The most distinctive residue of this site is a tryptophan on a strand of the target, two positions along from a glutamate and part of a surface rich in acidic side chains. That mix of one broad aromatic ring and many negative charges is the setting for everything below. The target is a DUF3617 domain-containing protein from Paracoccaceae, and the binder is an antibody Fv, made of a heavy variable domain (VH) and a light variable domain (VL). No binding has been measured here: the structures and the verdicts on binding alike are computed predictions.

Target sequence: MIARAGLAMALMSGAAIAQTVQPSDFNGDWTAGDPSACVLFRDSENFAMRIENGVMQGLESSCDMRDPVPVRGMGALLFDMSCGGEGETWTYRALFMQDGPDHLILVQDGLAQTLSRCLNTQPSGAGTPSK
Starting design: VH: QVQLKESGPGLVAPSQSLSITCTVSGFLIFNLRLHWVRQPPGKGLEWLGVILSHGKKKYNSALMSRVSISKDNSKSQVFLKMKSLQTDDTAMYYCARVRGSRETDDYTITYWGQGTSVTVSS VL: QAVVTQESALTTSPGETVTLTCRSSTGAITTSNHANWVQEKPDHLFTGLIGGSGTRLPGVPARFSGSLIGDKAALTITGAQTEDEAIYFCALITGKRIVFGGGTKLTVL

Structure prediction before any mutation:
């Protein structure tokens, strides 16, 4: 057993061991825009992706986040993304990494991008991503 | 704000190849879907093709043997390539963004580039 | 395959209401065709006016409206202005493909 397990003493986290990030730690609405002005399902500079219950919903896609693999010491999980949208299906590999409680680093297709957790998300009447 | 800007070679000789770049700013680049459209002088608009967010492409069937669309997410760029140019390929070339929404059954051309002029002449 | 047909030219006067139409060779235009209207101004400047649900895009003056009338899509300009002199294209969008109409040259005299 990793010593210090479960000891709510925060402090415990500093040592490490290790609490592994869980898929649910990425739940939330995430934008590359202004986190105070997030919108779902609208083509906007403040567009937000929603992660909830192992599904990432984008503007025109929905992806199941499958088979998480921890990356030791990085606060990160790798996922096999299984996606549908725009009348197609596809898969890719992605890394999701915490950068504090309100920032997410997403790496896919040779690109890393920092996203901010939305403070407020307005629902759009315009619809949901296509499958 | 989302902006689309095309850049291309201007003048190209017949039988040569064309490469045009559309640079995108003000948008989440992992979700790039862009269309290519051209307008020959004094004529209407002709759709050339689309690259979808995940990289799949669809082309105008009359041109599909000569047209290739690709993208580079790290540079926020989408590329149009055409081979075997002829004088009737002279046109203004545009990239355009179409927003799709299955829930509202609404597809909307939301942004247009300014266009780049290509002349095919010897 | 589909041929999208528009009036080649229309003339109107400031303050008048004018309607441009768009017709498909494959049948009636419905909401599933996502008819768009786009304005072309000098020098080859394209601006969207009406989206596939028939609503104005942001910043488009209220005098522009889109509708389905009978078998056609329609763009109505209520109270035309001299700056509305332009070429107007209808675009039908089916899935991942766009089919443009031939464009209507609107002259405002």
């Amino acid at each position: 057993m990793i010593a210090r397990a479960g000891l709510a003493m925060a402090l415990m986290s500093g040592a490490a061991i290790a609490q592994t990030v869980q898929p649910s730690d990425f739940n939330g609405d995430w934008t590359a825009g202004d986190p105070s002005a997030c919108v779902l399902f609208r083509d906007s500079e403040n567009f937000a992706m929603r992660i909830e219950n192992g599904v990432m919903q984008g503007l025109e896609s929905s992806c199941d986040m499958r088979d998480p693999v921890p990356v030791r010491g990085m606060g990160a999980l790798l996922f096999d993304m299984s996606c549908g949208g725009e009348g197609e299906t596809w898969t890719y590999r992605a890394l999701f990494m915490q950068d504090g409680p309100d920032h997410l680093i997403l790496v896919q297709d040779g690109l890393a991008q920092t996203l901010s957790r939305c403070l407020n998300t307005q629902p759009s009447g315009a619809g949901t991503p296509s499958k | 704000q989302v902006q689309l800007k095309e850049s291309g070679p201007g003048l190209v000789a017949p039988s040569q190849s064309l490469s045009i770049t559309c640079t995108v700013s003000g948008f989440l680049i992992f979700n790039l879907r862009l269309h290519w459209v051209r307008q020959p002088p004094g004529k209407g608009l002709e759709w050339l093709g689309v690259i979808l967010s995940h990289g799949k492409k669809k082309y105008n069937s009359a041109l599909m043997s000569r047209v290739s669309i690709s993208k580079d997410n790290s540079k926020s760029q989408v590329f149009l390539k055409m081979k075997s140019l002829q004088t009737d390929d002279t046109a203004m070339y545009y990239c355009a963004r179409v927003r799709g929404s299955r829930e509202t059954d609404d597809y909307t051309i939301t942004y247009w580039g300014q266009g780049t002029s290509v002349t095919v002449s010897s | 395959q589909a041929v999208v047909t528009q009036e080649s030219a229309l003339t109107t006067s400031p303050g008048e209401t004018v309607t441009l139409t768009c017709r498909s060779s494959t049948g009636a235009i419905t909401t599933s065709n996502h008819a768009n209207w786009v304005q072309e101004k000098p020098d080859h400047l394209f601006t969207g006016l009406i989206g596939g649900s028939g609503t104005r895009l942001p910043g488009v003056p209220a005098r522009f409206s889109g509708s389905l009338i009978g078998d056609k899509a329609a763009l109505t300009i209520t109270g035309a202005q001299t700056e509305d002199e332009a070429i107007y294209f209808c675009a039908l969008i089916t899935g991942k493909r766009i089919v443009f109409g031939g464009g209507t040259k609107l002259t405002v005299l």

Residues are numbered sequentially along each chain, not by an antibody scheme. The tryptophan is target W90, and its acidic neighbor is E88. In the starting model, VH H54 rested on both, while VH K56 formed a salt bridge with E88. VH R33 paired with target E60, and VH R97 with target D43. VH F30 covered a greasier patch around target L106 and L111. This design was the first baseline.

The first candidate combined VH L52R, H54V and E103Q. In the baseline, L52 in CDR-H2 made only slight contact with target E86 and E88, H54 lay against E88 and W90, and E103 in CDR-H3 just reached G127. Predicted binding was greatly reduced, and the baseline stayed. The model found no reliable placement for this candidate, so there were no new contacts to read. Exchanging the aromatic H54 for the smaller valine may have cost contact with W90, but the three changes cannot be separated.

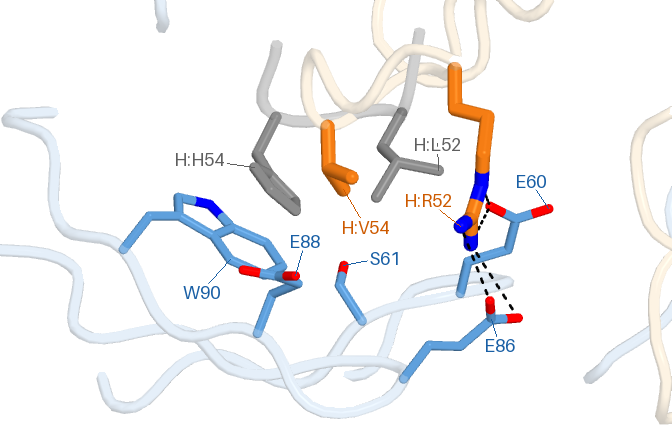
Close-up of VH L52R and H54V near target E60, S61, E86, E88 and W90, with the old side chains in gray, the new ones in orange and the target's residues in blue. Dashes in these pictures mark polar contacts in a single prediction; a bond that most other predictions lack is treated as absent in the text.

The second candidate carried VH L28T + F30Y, both in CDR-H1. L28 had rested on target A32 and F47, and F30 on L106, Q108, L111 and Q113. Predicted binding was essentially unchanged, so the baseline was kept. T28 had no steady contact, and Y30 turned up against target M49 instead. VH R33 gained contact with E86, which may have helped offset what was lost.

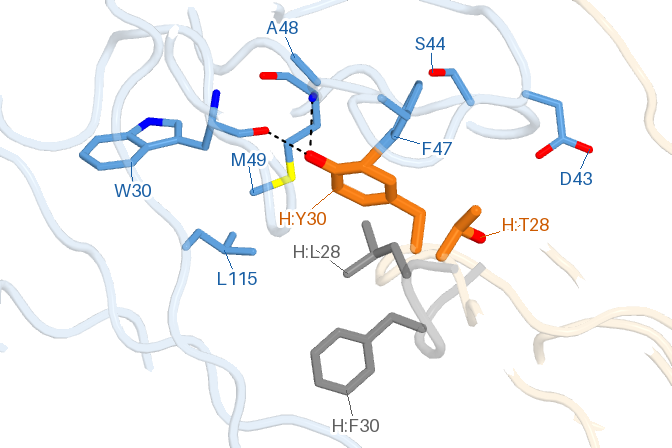
Close-up of VH L28T and F30Y, with target residues including D43, F47, M49 and L115.

Next came VH L52F + V98I + R102K. L52 still only grazed target E86 and E88, V98 did the same to E60, and R102 in CDR-H3 had no steady partner. Again predicted binding came out level, and the baseline did not move. F52 had no steady contact, I98 still only grazed E60, and K102 made slight contact with G87. The whole pose shifted: VH R99 now lay against target R42 and VH Y111 against D43, while VL K96 lost its contacts with E86, including a hydrogen bond to that residue's backbone. Gains and losses may simply have balanced.

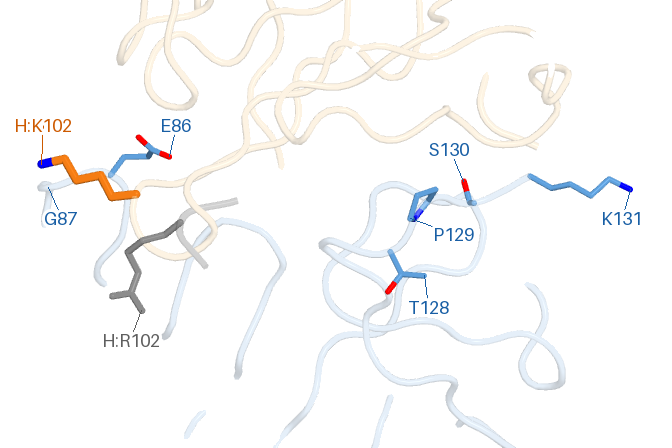
Close-up of VH R102K, with target E86, G87, T128, P129, S130 and K131.

The following candidate paired VH F30I with R102W. As before, F30 covered target L106, Q108, L111 and Q113, and R102 touched nothing steadily. The modelled interface improved, and this candidate became the new baseline. I30 kept its contact with Q108 and L111 but gave up the other two, and W102 settled against G85. VL K96 lost its packing against E86. The large aromatic side chain at 102 probably supplied contact surface where arginine had supplied none, although the two changes were never tested apart.

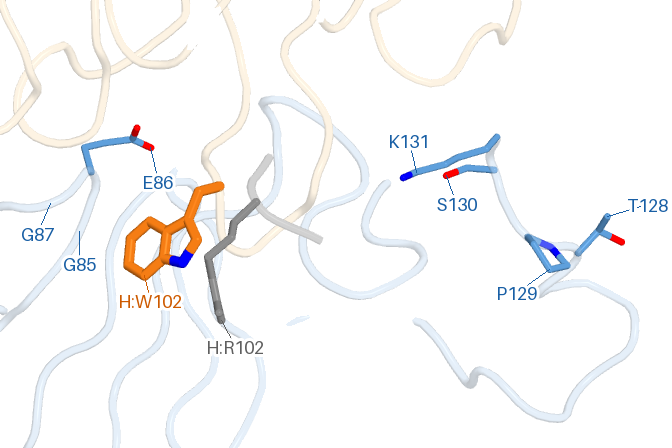
Close-up of VH R102W, with target G85, E86, G87, T128, P129, S130 and K131.

On that new baseline, a candidate tried VH L52E + R99D. L52 now grazed only target E86, while R99 in CDR-H3 lay against D43 and L59. Predicted affinity fell sharply, and the baseline was retained. No dependable pose emerged, so the fate of either side chain is unknown. Both changes placed a negative charge near target acids, and repulsion between like charges is a likely contributor.

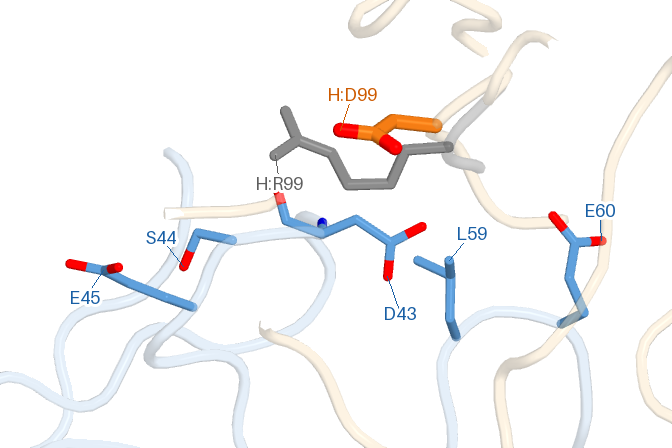
Close-up of VH R99D, with target D43, S44, E45, L59 and E60.

Another candidate joined VH W102F to VL T94Y. W102 had been resting on target G85, whereas T94, in CDR-L3, had no steady contact with the target. Predicted binding improved, and both changes were carried forward into the baseline. F102 now met E60 and S62 as well as G85, and Y94 still touched nothing steadily. The smaller aromatic ring may fit this spot better than tryptophan did, but the pair was tested only together, so Y94 could have had an indirect part.

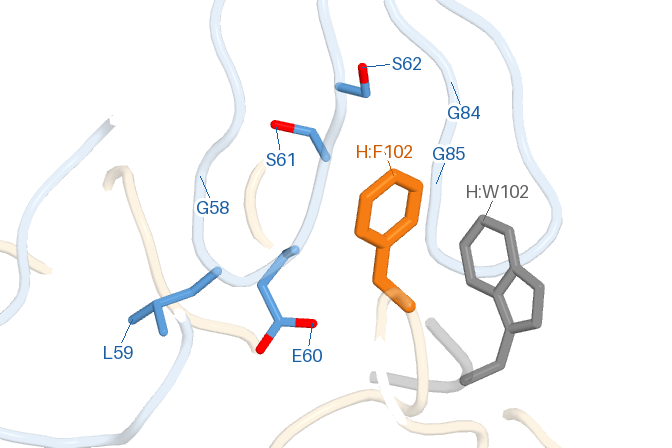
Close-up of VH W102F, with target G58, L59, E60, S61, S62, G84 and G85.

Then came VH S53R + Y111R, which added two positive charges. S53 in CDR-H2 had barely reached target E60, and Y111 in CDR-H3 had lain against D43. The modelled interface deteriorated badly, and the baseline stood. Yet R53 did what its charge would suggest, forming salt bridges with both E60 and E86. R111, by contrast, lost steady contact with the target. That loss may have mattered, but the contacts do not fully explain so large a fall.

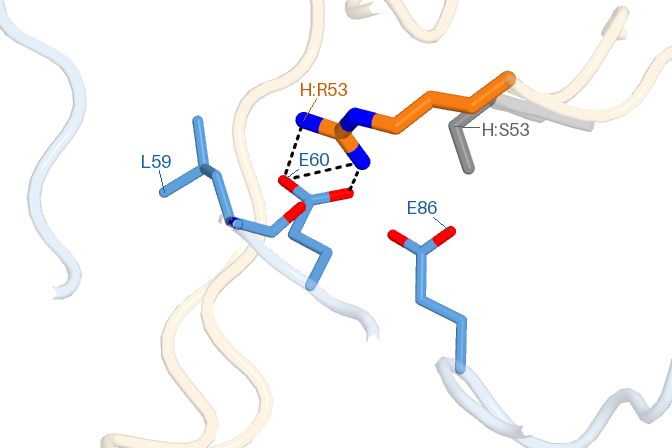
Close-up of VH S53R, with target L59, E60 and E86.

VH G26D + R97D went the other way, adding negative charge. G26 in CDR-H1 only grazed target E45, while R97 in CDR-H3 packed against D43 and formed salt bridges with D43 and E60. Predicted binding was reduced, and the baseline remained. Neither aspartate kept a steady contact, and the pose shifted. VH R33 picked up a salt bridge with D43, I29 reached L111 and N31 reached L59, but F27 let go of F47 and L59, and the backbone of Q1 lost its hydrogen bond to E45. Negative side chains were probably a poor match for these target acids.

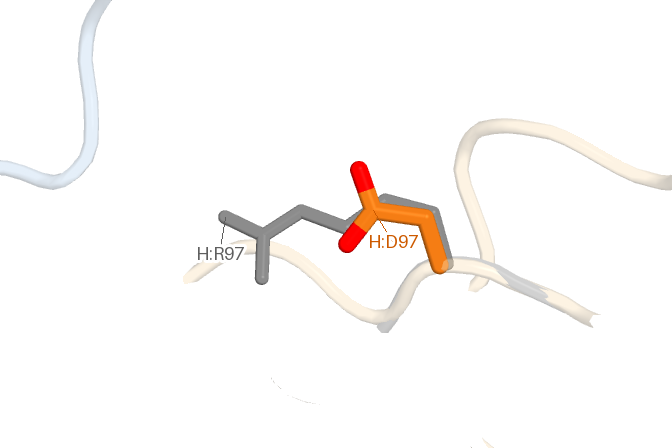
Close-up of VH R97D, with the old binder laid onto the new pose and no target residue close enough to be drawn.

The next candidate held VH I30Q + H54Y. I30 lay against target Q108 and L111, and H54 against E88 and W90. Predicted affinity dropped steeply, leaving the baseline in place. Once more the model gave no trustworthy pose. Glutamine is more polar than isoleucine and may have suited L111 less well. Nothing here shows what Y54 did.

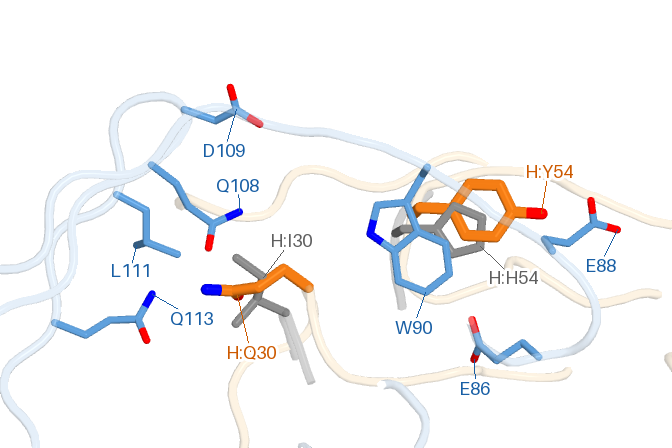
Close-up of VH I30Q and H54Y, with target E86, E88, W90, Q108, D109, L111 and Q113.

VH L32A + F102R followed. L32 in CDR-H1 made slight contact with target L59, and F102 lay against E60, S62 and G85. The pair was expected to hurt, and the baseline was unchanged. Neither new side chain held a steady contact. VH R99 gained contact with L59, but VH F27 lost its hold on both F47 and L59. Replacing the aromatic ring at 102 probably removed useful contact surface, though L32A may have contributed.

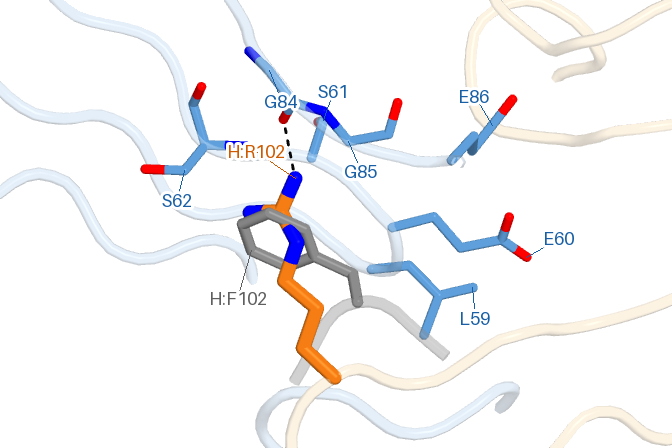
Close-up of VH F102R, with target L59, E60, S61, S62, G84, G85 and E86.

In the candidate with VH R33N + L52H, the first change affected a charged pair: by this stage R33 formed a salt bridge with target E86. L52 again only grazed E86 and E88. Predicted binding was far weaker, and the baseline held. No reliable pose was available. Asparagine carries no charge and so cannot replace that salt bridge, which may account for part of the fall.

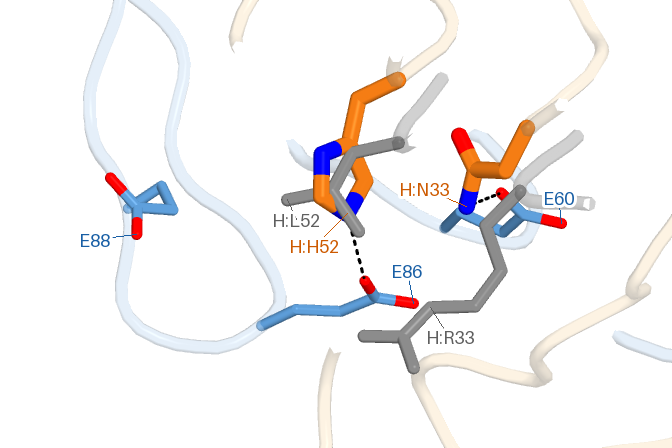
Close-up of VH R33N and L52H, with target E60, E86 and E88.

VH I30F + L52I brought back the phenylalanine of the starting design at position 30. I30 had been touching target Q108 and L111, and L52 had been grazing E86 and E88. The modelled interface deteriorated severely, and neither change was adopted. F30 kept only Q108, and I52 only grazed E86. As the pose shifted, VH Y111 gained contact with E45, but VH K56 lost its salt bridge with E88, F27 lost F47 and the backbone of Q1 lost its hydrogen bond to E45. The broken salt bridge is one plausible cost.

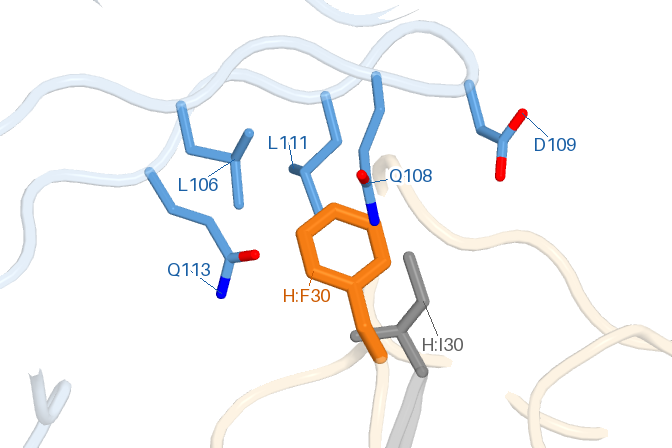
Close-up of VH I30F, with target L106, Q108, D109, L111 and Q113.

VH R97Q + G100S came next, both in CDR-H3. R97 packed against target D43 and paired with D43 and E60, while the backbone of G100 made a hydrogen bond to E60. Predicted affinity fell a long way, and the baseline survived. Q97 only grazed E60, and S100 made slight contact with L59, E60 and E86. Also gone were the Q1 backbone hydrogen bond to E45, the contact of F102 with G85 and the hydrogen bond of VH T110 to D43. Uncharged glutamine could not replace the salt bridges of R97, a likely part of the loss.

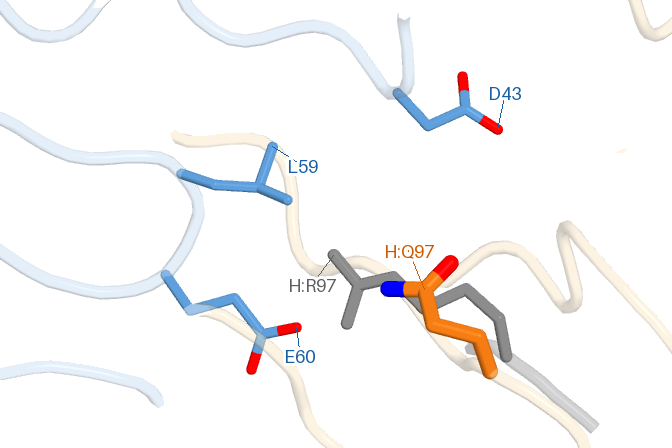
Close-up of VH R97Q, with target D43, L59 and E60.

A further candidate combined VH F27Y + R99Y + G100A. F27 in CDR-H1 lay against target S44, F47 and L59, R99 against D43, and the backbone of G100 was hydrogen-bonded to E60. Predicted binding improved, and all three changes entered the baseline. Y27 formed a hydrogen bond to D43 and packed against D43, S44, E45 and F47. Y99 packed against F41, D43, L59 and E60, and its side chain formed a hydrogen bond to the backbone of F41. A100 kept the backbone hydrogen bond to E60 and added contact with E86. VH V2, N31 and L32 also gained contacts, while VL K96 lost its packing against E88. Tyrosine offers both an aromatic ring and a polar hydroxyl, which probably suits this mixed surface, but the three changes share the credit.

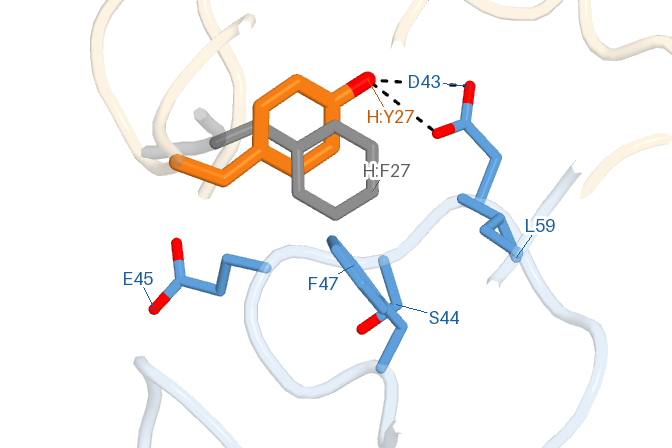
Close-up of VH F27Y, with target D43, S44, E45, F47 and L59.

That candidate was the overall best, with predicted binding far better than the starting design's. It differs from the start by VH F27Y, F30I, R99Y, G100A and R102F, and VL T94Y.

Final design: VH: QVQLKESGPGLVAPSQSLSITCTVSGYLIINLRLHWVRQPPGKGLEWLGVILSHGKKKYNSALMSRVSISKDNSKSQVFLKMKSLQTDDTAMYYCARVYASFETDDYTITYWGQGTSVTVSS VL: QAVVTQESALTTSPGETVTLTCRSSTGAITTSNHANWVQEKPDHLFTGLIGGSGTRLPGVPARFSGSLIGDKAALTITGAQTEDEAIYFCALIYGKRIVFGGGTKLTVL

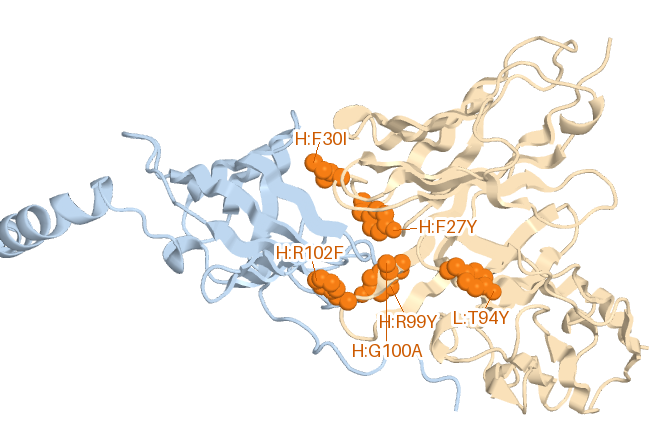
The whole final complex, with the target in pale blue, the binder in pale orange and the side chains that differ from the start as orange spheres.

What the predictions favor is a binder that answers the target's acids with a few well-placed positive charges and fills the spaces between them with aromatic and greasy side chains. VH carries most of the interface. Arginine looks valuable at VH 97, facing target D43 and E60, since candidates with aspartate or glutamine there both did worse. Arginine at VH 33, paired with E86, and lysine at VH 56, paired with E88, also look worth keeping. More positive charge is not automatically better: S53R gained two salt bridges within a candidate that fared much worse.

Aromatic side chains are favored at VH 102, where phenylalanine followed tryptophan and arginine did poorly, and tyrosine is favored at VH 27 and 99. VH 30 seems to want isoleucine against target L111; glutamine and a return to phenylalanine both appeared in much weaker candidates. At VH 100, a small alanine was accepted, while serine came with a large loss. Histidine is the safest choice at VH 54, beside W90, because the valine and tyrosine candidates both failed to give a reliable pose. Leucine at VH 52 is best left alone: of five replacements, only phenylalanine avoided a large predicted loss, and it brought no gain.

Above all, avoid adding negative charge opposite the target's acids. Hold these position-by-position lessons with some doubt, because every candidate changed at least two residues at once.